The target is PqqD, the pyrroloquinoline quinone biosynthesis peptide chaperone from Alphaproteobacteria.

Target sequence: MRPERRRAFVTPASRPRLRRHVRLQFDPVRNAWALLSPERVFWPDEVSLDILRRCDGQATMGEMVSALAAEYDADEREVAADVTAFLQEWTDNLLVTL

Starting nanobody, numbered sequentially along the chain: QVQLVESGGGLVQAGGSLRLSCTASGYTEGIIEMAWYRQAPGKERELVAAITSGGTPNYADSVKGRFTISRDNTKNTVSLQMDSLKPEDTAVYYCNALRETEPPGSADMFWGQGTQVTVSS

Backbone model:
Amino acid sequence: MRPERRRAFVTPASRPRLRRHVRLQFDPVRNAWALLSPERVFWPDEVSLDILRRCDGQATMGEMVSALAAEYDADEREVAADVTAFLQEWTDNLLVTL
Amino acid sequence: QVQLVESGGGLVQAGGSLRLSCTASGYTEGIIEMAWYRQAPGKERELVAAITSGGTPNYADSVKGRFTISRDNTKNTVSLQMDSLKPEDTAVYYCNALRETEPPGSADMFWGQGTQVTVSS
């Protein structure tokens, strides 16, 4: 018996990347950034946008957390929890690969 | 599923007017915004105008003051009144609808088949 799909878990060593055909694009009419896939759109808030911009397959989650904590002058443990939850949700929705 | 059907495209002389209409059918509950996009040959599809379910319009700079987006109070229909048309407005115009979905802050996108607008000098 084999599960049809395995859940990928976010770790500090994960190198998140937007999945194929998912792109971050500025919408000048709405003056807002949008994350586009063929059938869906998402409008990230400022923090979500910063996370998504770093999903280039090169930065680790740990590196993202350190950079974001420094940028927002925030507690790394809280940032790690928030970034992990965010990336896990998006991985589960097949928008990000780890 | 949401089906979108556009109408009202055609050929018009520069300075003229056209009115596009788009009707949504199927599962339309939860539509938060309808919009018109356009795509000229060799160019990327661009947002022209959008209107929220509450009636708030937004326009591309290139059409402000010339185009008016509106929605029918009975819902399911959006219109684009295009005045003072220019040859640069020549494109296939696509109706778009956004229906909210999970996760929060997301929407499903639905597209019409497009209607050609050609503005001759």
């Amino acid at each position: 018996m084999r599960p049809e799909r395995r859940r990928a878990f976010v770790t500090p060593a994960s190198r998140p990347r937007l999945r194929r055909h998912v792109r971050l694009q500025f919408d000048p009419v709405r003056n807002a950034w949008a994350l586009l896939s063929p059938e869906r759109v998402f409008w990230p808030d400022e923090v979500s946008l910063d996370i998504l911009r770093r999903c280039d397959g090169q930065a680790t989650m740990g590196e993202m957390v350190s950079a974001l904590a420094a940028e927002y002058d925030a507690d790394e443990r809280e940032v790690a929890a928030d970034v992990t939850a965010f990336l896990q949700e998006w991985t589960d929705n097949l928008l990000v690969t780890l | 599923q949401v089906q979108l059907v556009e109408s009202g495209g055609g050929l018009v002389q520069a300075g003229g007017s056209l009115r596009l209409s788009c009707t949504a059918s199927g599962y339309t509950e939860g539509i938060i915004e309808m919009a018109w996009y356009r795509q000229a040959p060799g160019k990327e599809r661009e947002l022209v105008a959008a209107i929220t379910s509450g009636g708030t319009p937004n326009y591309a700079d290139s059409v402000k003051g010339r185009f008016t987006i509106s929605r029918d109070n009975t819902k399911n229909t959006v219109s684009l009144q295009m005045d003072s048309l220019k040859p640069e407005d020549t494109a296939v115009y696509y109706c778009n609808a956004l229906r909210e979905t999970e996760p929060p802050g997301s929407a499903d996108m639905f597209w019409g088949q497009g209607t050609q607008v050609t503005v001759s000098s």

Nothing here was measured at the bench: every structure and every outcome is a computed prediction.

## Trial 1: P103E

The complex with the binder bearing P103E is predicted to be tighter than the starting one. In the binder's CDR3 loop, Pro103 only brushes the target's Arg40, Glu89 and Asn93, whereas Glu103 forms a salt bridge with Arg40.

The pose also shifts. The binder's Glu33 reaches target Val29, while its Glu44 and Arg45 engage target Arg23 through a salt bridge and a backbone hydrogen bond, respectively. In exchange, binder Leu47 leaves target Val29 and Arg30, and binder Glu102 loses its backbone hydrogen bond to Arg40. The gain may come from both the new charge pair and the new seating. This design becomes the baseline, the best so far, on which further swaps are made.

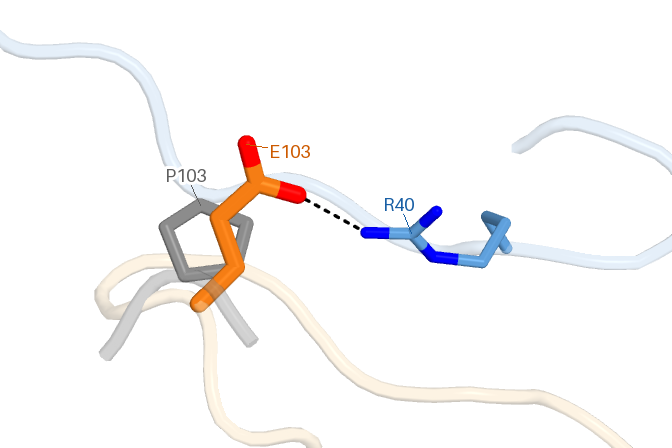
P103E beside target Arg40, with the old binder laid onto the new pose, the old side chain in gray, the new one in orange and the target in blue. Each close-up shows one of several predicted models, with close polar atoms joined by dashes; the text goes by what most predictions agree on, which may be fewer bonds.

## Trial 2: T101E and A107W

Should T101E and A107W be made, recognition of the target is expected to deteriorate sharply. In the baseline's CDR3, Thr101 only grazes target Arg40, but Ala107 forms a backbone hydrogen bond with target Val41 and rests against target Trp43. The variant cannot be placed reliably on the target. Tryptophan may be too bulky for a spot where the two backbones run so close, though the swaps cannot be judged separately. Neither is kept.

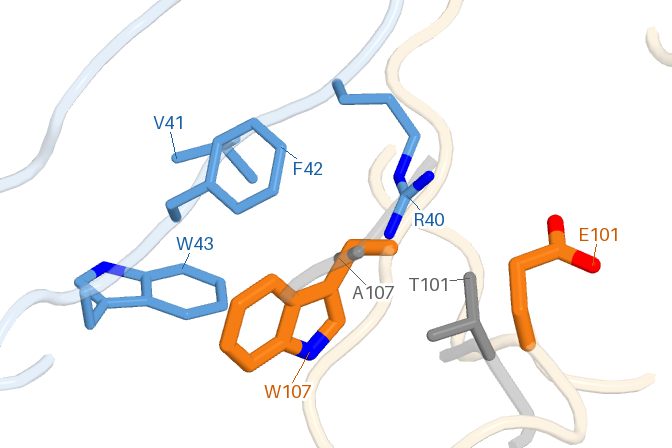
A107W and T101E near target Arg40, Val41, Phe42 and Trp43, with the variant laid onto the earlier design's pose.

## Trial 3: T52S and S106V

Relative to the baseline, T52S and S106V make the nanobody a poorer predicted binder. In CDR2, Ser52 loses the faint contact that threonine has with target Val29. In CDR3, Ser106 hydrogen-bonds to target Arg40 and lies against target Phe42, and here valine keeps only the Phe42 contact. Losing touch with Arg40 is a plausible cost, but T52S may contribute too. The baseline stays.

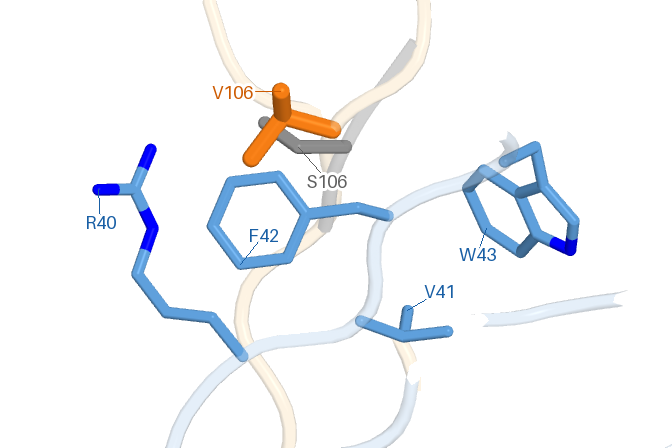
S106V with target Arg40, Val41, Phe42 and Trp43.

## Trial 4: I32V and A107G

Together, I32V and A107G appear to impair modelled binding. Position 32, in CDR1, skims target Arg30 with either side chain. The binder's Gly107 keeps the backbone bond to target Val41 but has no methyl group to set against target Trp43, and binder Leu98 loses its own contact with Val41. That points to thinner hydrophobic packing as the likelier cause. Both swaps are dropped.

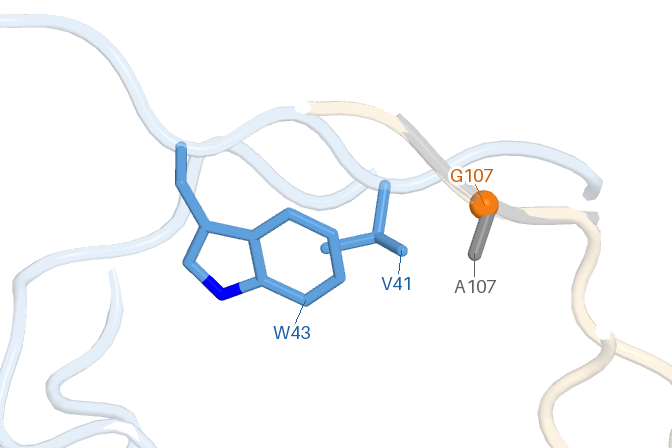
A107G with target Val41 and Trp43.

## Trial 5: A107Q

Were the binder to take on A107Q, the predicted result would be a large loss of binding. Where the binder's Ala107 sits against target Val41 and Trp43, glutamine leaves no trustworthy model of the complex. This time a single swap is responsible. Taken with the tryptophan and glycine variants, it suggests a space that suits a methyl group and little more. Ala107 stays.

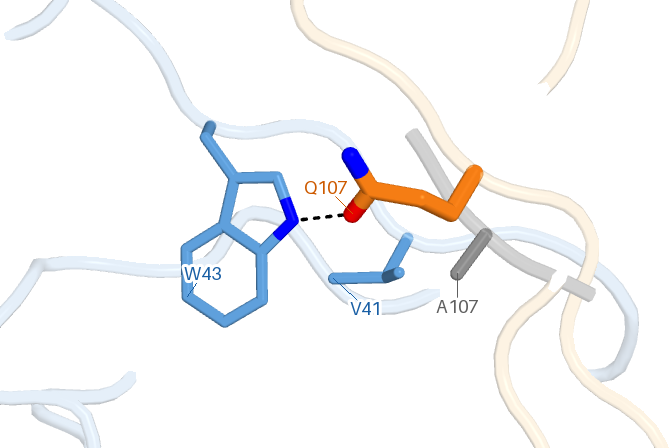
A107Q with target Val41 and Trp43.

## Trial 6: S106T

With S106T in place, computed binding is weaker than for the baseline. The binder's Thr106 still meets target Phe42, but despite having a hydroxyl, it does not reproduce serine's hydrogen bond to target Arg40. The salt bridge from binder Glu103 to Arg40 goes too. Even this conservative swap seems to release the arginine with nothing offered in return, and it is not kept.

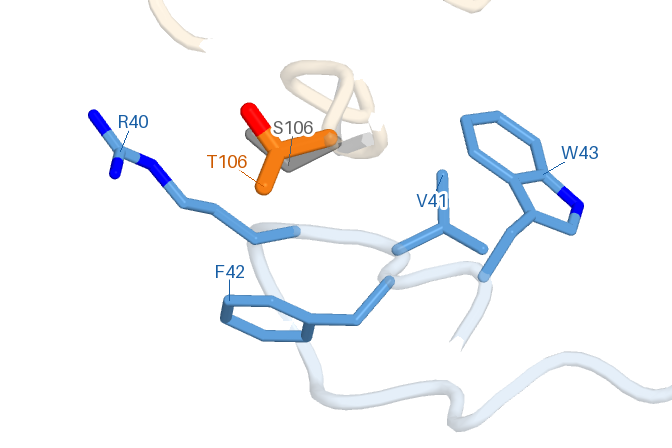
S106T beside the target stretch from Arg40 to Trp43.

## Trial 7: E33I and G105R

The complex with the binder bearing E33I and G105R is predicted to be looser than the baseline's. In CDR1, Ile33 preserves the contact with target Val29 but cannot replace glutamate's salt bridge to target Arg30. In CDR3, Arg105 keeps glycine's backbone bond with target Trp43 and adds a hydrogen bond to that residue's backbone. Elsewhere, the binder's Glu44 and Arg45 let go of target Arg23. The lost polar contacts probably outweigh the new one, and the baseline stands.

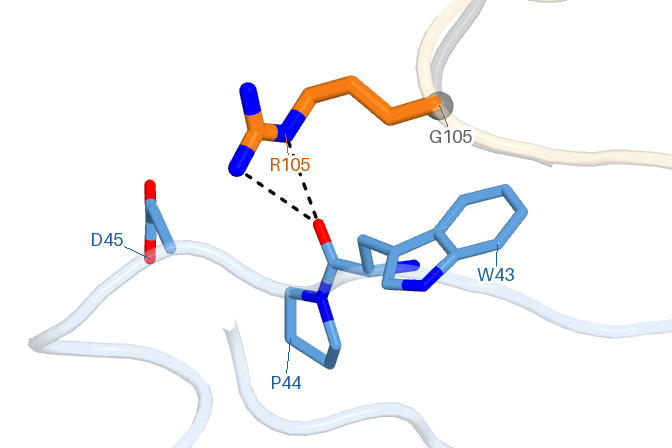
G105R with target Trp43, Pro44 and Asp45.

## Trial 8: E33S and S106I

Should E33S and S106I be made, recognition is expected to deteriorate. The binder's short Ser33 holds neither Val29 nor Arg30 of the target. Its Ile106 leans on target Phe42 but loses the hydrogen bond to target Arg40. The salt bridges from binder Glu44 to target Arg23 and from binder Glu103 to Arg40 also disappear. A poorer hold on the target's arginines could explain the result, with either swap contributing. Neither carries forward.

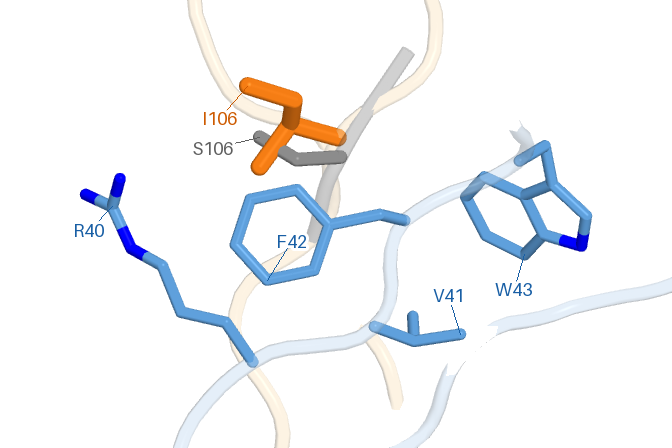
S106I with target Arg40, Val41, Phe42 and Trp43.

## Trial 9: L98W and S106M

Relative to the baseline, L98W and S106M make the nanobody a far poorer predicted binder. Leu98, in CDR3, normally nestles against the hydrophobic pair of target Val41 and Trp43, while binder Ser106 engages target Arg40 and Phe42. Both replacements are larger, so crowding is a reasonable guess, but the variant's placement is too uncertain to show it. The pair is discarded.

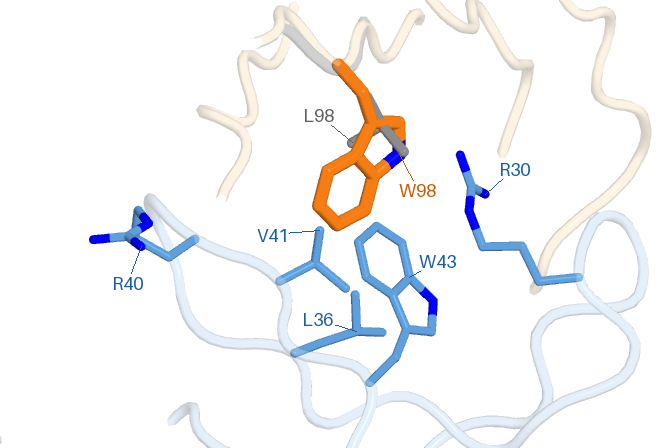
L98W among target Arg30, Leu36, Arg40, Val41 and Trp43, with the variant laid onto the earlier design's pose.

## Trial 10: A50P and L98R

A50P and L98R appear to impair modelled binding severely. The binder's Ala50, in CDR2, has only a glancing contact with target Val29, and no dependable pose emerges for the variant. Proline could distort the local backbone, while arginine at binder position 98 would bring a charge to the hydrophobic surface of target Val41 and Trp43. Either might be enough, and neither is kept.

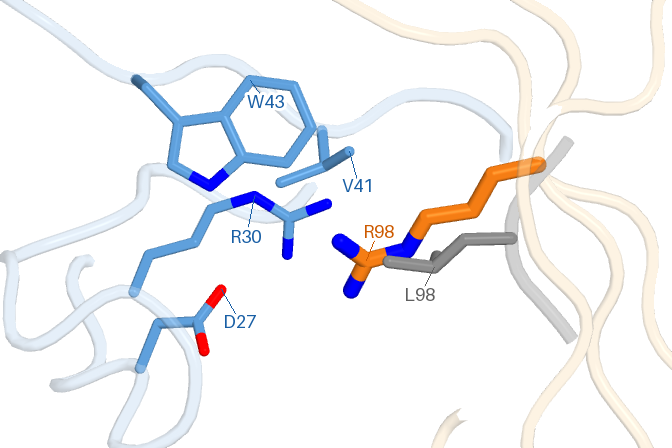
L98R with target Asp27, Arg30, Val41 and Trp43.

## Trial 11: I32Q and L98Y

Were the binder to take on I32Q and L98Y, a large loss of binding would be expected. Again, the model finds no convincing way to seat the variant. The binder's Ile32 is only marginally in touch with target Arg30, so suspicion falls more on replacing its Leu98 with a rigid ring next to target Val41 and Trp43. The trial does not isolate that swap, however. The baseline is unchanged.

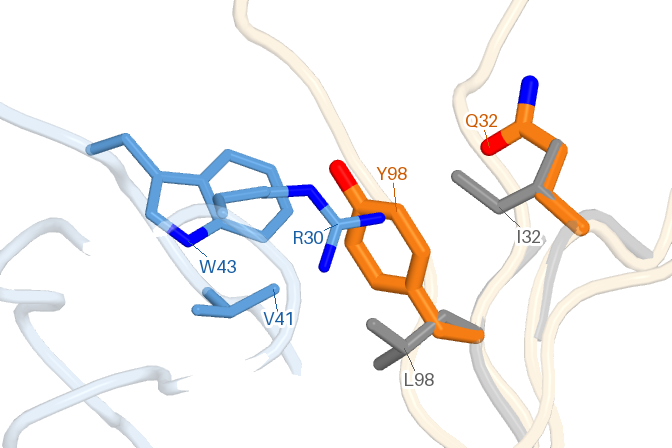
L98Y and I32Q near target Arg30, Val41 and Trp43, with the variant laid onto the earlier design's pose.

## Trial 12: G105N and S106V

With G105N and S106V in place, predicted binding is stronger than for the baseline. The binder's Asn105 retains the backbone bond with target Trp43. Its Val106 gives up serine's hydrogen bond but now lies against both Arg40 and Phe42 of the target, although binder Glu103 loses its salt bridge to Arg40.

Compare trial 3, where the same valine meets only Phe42. Arginine has a long hydrocarbon stem, so nonpolar packing may stand in for polar bonds to it. Asn105 may shape the loop to allow this, or keeping binder Thr52 may matter. Both swaps enter the baseline.

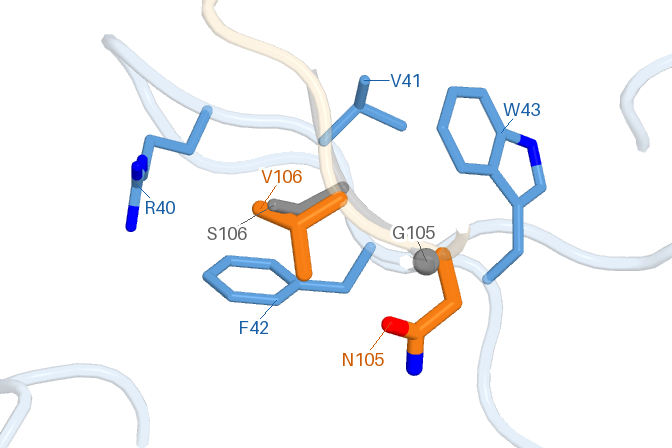
S106V and G105N with target Arg40, Val41, Phe42 and Trp43.

## Trial 13: D108G

The complex with the binder bearing D108G is predicted to be about as tight as the new baseline's. Asp108, in CDR3, forms a salt bridge with target Arg40, while glycine merely brushes target Glu39. The contacts do not explain why losing that bridge costs so little. Asp108 is retained.

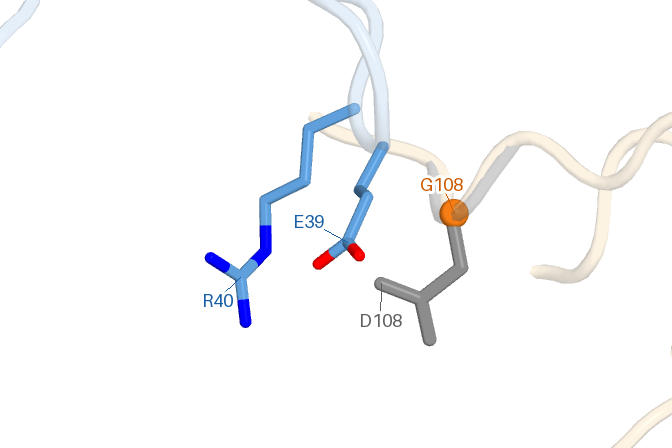
D108G with target Glu39 and Arg40.

## Trial 14: V106P

Should V106P be made, recognition is expected to deteriorate greatly. The binder's Val106 touches target Arg40 and Phe42, but the proline variant has no reliable placement. Binder residues 105 and 107, on either side, both hydrogen-bond to the target's backbone, so proline's constrained ring may bend this stretch out of its pairing geometry. Val106 stays.

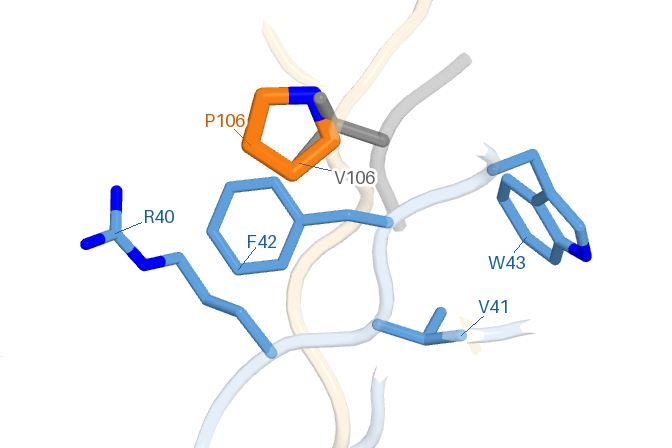
V106P beside the target stretch from Arg40 to Trp43.

## Trial 15: T101K and V106G

Relative to the baseline, T101K and V106G make the nanobody a much poorer predicted binder. The binder's Thr101 has no lasting target contact in this baseline, and the variant's pose is too doubtful to read. Glycine removes the side chain that meets target Arg40 and Phe42 and may slacken the loop, while lysine could repel Arg40. Both swaps are set aside.

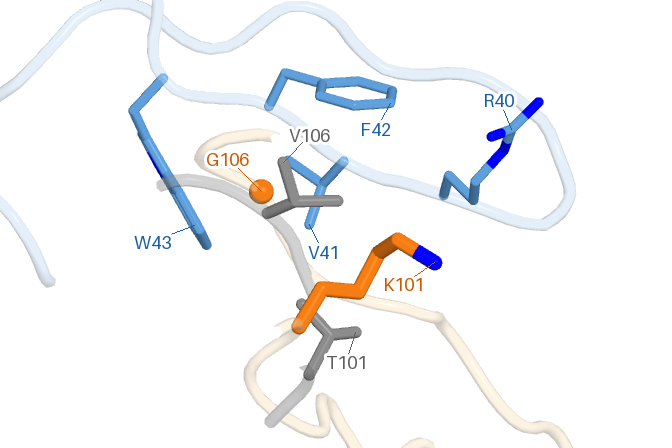
V106G and T101K with target Arg40, Val41, Phe42 and Trp43.

## Trial 16: L98V and T101R

L98V and T101R appear to impair computed binding heavily. The binder's shorter Val98 scarcely reaches target Val41 and Trp43, and its Arg101 puts a positive charge close to target Arg40. Binder Val106 also slips off Arg40, and binder Asn58 off target Val29. Lost packing and charge repulsion are both plausible causes, and neither swap is kept.

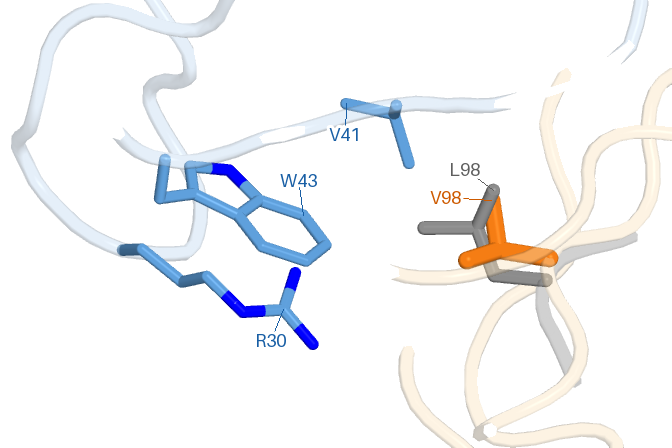
L98V with target Arg30, Val41 and Trp43.

## Trial 17: E33D and N58G

Were the binder to take on E33D and N58G, the predicted result would be an improvement in binding. The binder's Asp33 keeps the salt bridge to target Arg30, though it leaves target Val29 and sits near the like charge of target Asp27. In CDR2, Asn58 rests on Val29, whereas Gly58 only skims it and target Pro28.

Locally these look like losses, but the binder's framework residue Tyr37 gains a hydrogen bond to target Gln25 and contact with target Leu36. The smaller side chains may let the framework settle closer. The pair joins the baseline, with the credit undivided.

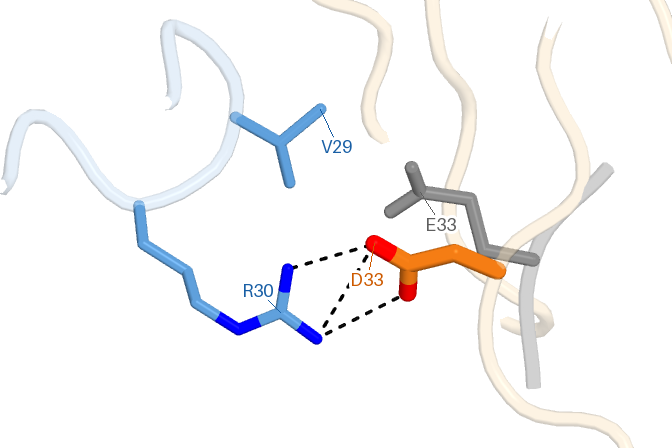
E33D with target Val29 and Arg30.

## Trial 18: I51F and G58W

With I51F and G58W in place, modelled binding is weaker than for the baseline. In CDR2, Phe51 loses isoleucine's slight contact with target Val29, while Trp58 presses against target Pro28 and Val29. Binder Asp33 is no longer close to target Asp27, but binder Tyr37 loses its hold on target Gln25 and Leu36. The added bulk may prop the framework away from the target. Both swaps are dropped.

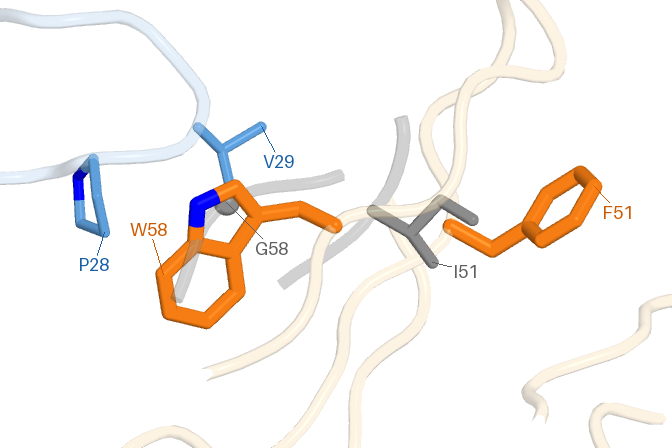
G58W and I51F with target Pro28 and Val29.

## What PqqD wants from a binder

The best design comes from trial 17 and carries E33D, N58G, P103E, G105N and S106V. It is predicted to bind far better than the start, and its interface is modelled with confidence.

Final sequence: QVQLVESGGGLVQAGGSLRLSCTASGYTEGIIDMAWYRQAPGKERELVAAITSGGTPGYADSVKGRFTISRDNTKNTVSLQMDSLKPEDTAVYYCNALRETEEPNVADMFWGQGTQVTVSS

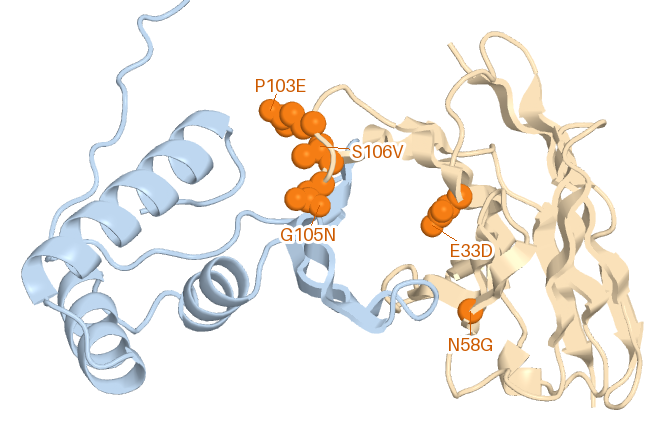
The whole final complex, with the target in pale blue, the binder in pale orange and the side chains that differ from the start as orange spheres.

The predictions favor a CDR3 that pairs with the target's backbone: binder Asn105 with target Trp43, Ala107 with target Val41, and Met109 with target Glu39. Around those bonds they favor well-fitted nonpolar side chains. Alanine does best at binder position 107, and Met109 covers target Leu36 and Glu39 through Val41. Binder Leu98 spans target Val41 and Trp43, and every replacement fares far worse, though always alongside another swap. Binder position 106 does best when it engages both Arg40 and Phe42 of the target, as serine does, or valine next to Asn105.

Outside CDR3, the predictions favor an acid at binder position 33 for target Arg30, with aspartate paired with a small residue at 58 doing best. The framework contributes too, with Tyr37 at target Gln25 and Leu36, Arg45 at target Arg23, and Leu47 at target Pro28.

On the binder, they argue against bulk at 107, proline at 106 and, less certainly, glycine at either position, a resized or charged residue at 98, positive charge at 101 and large aromatics in CDR2.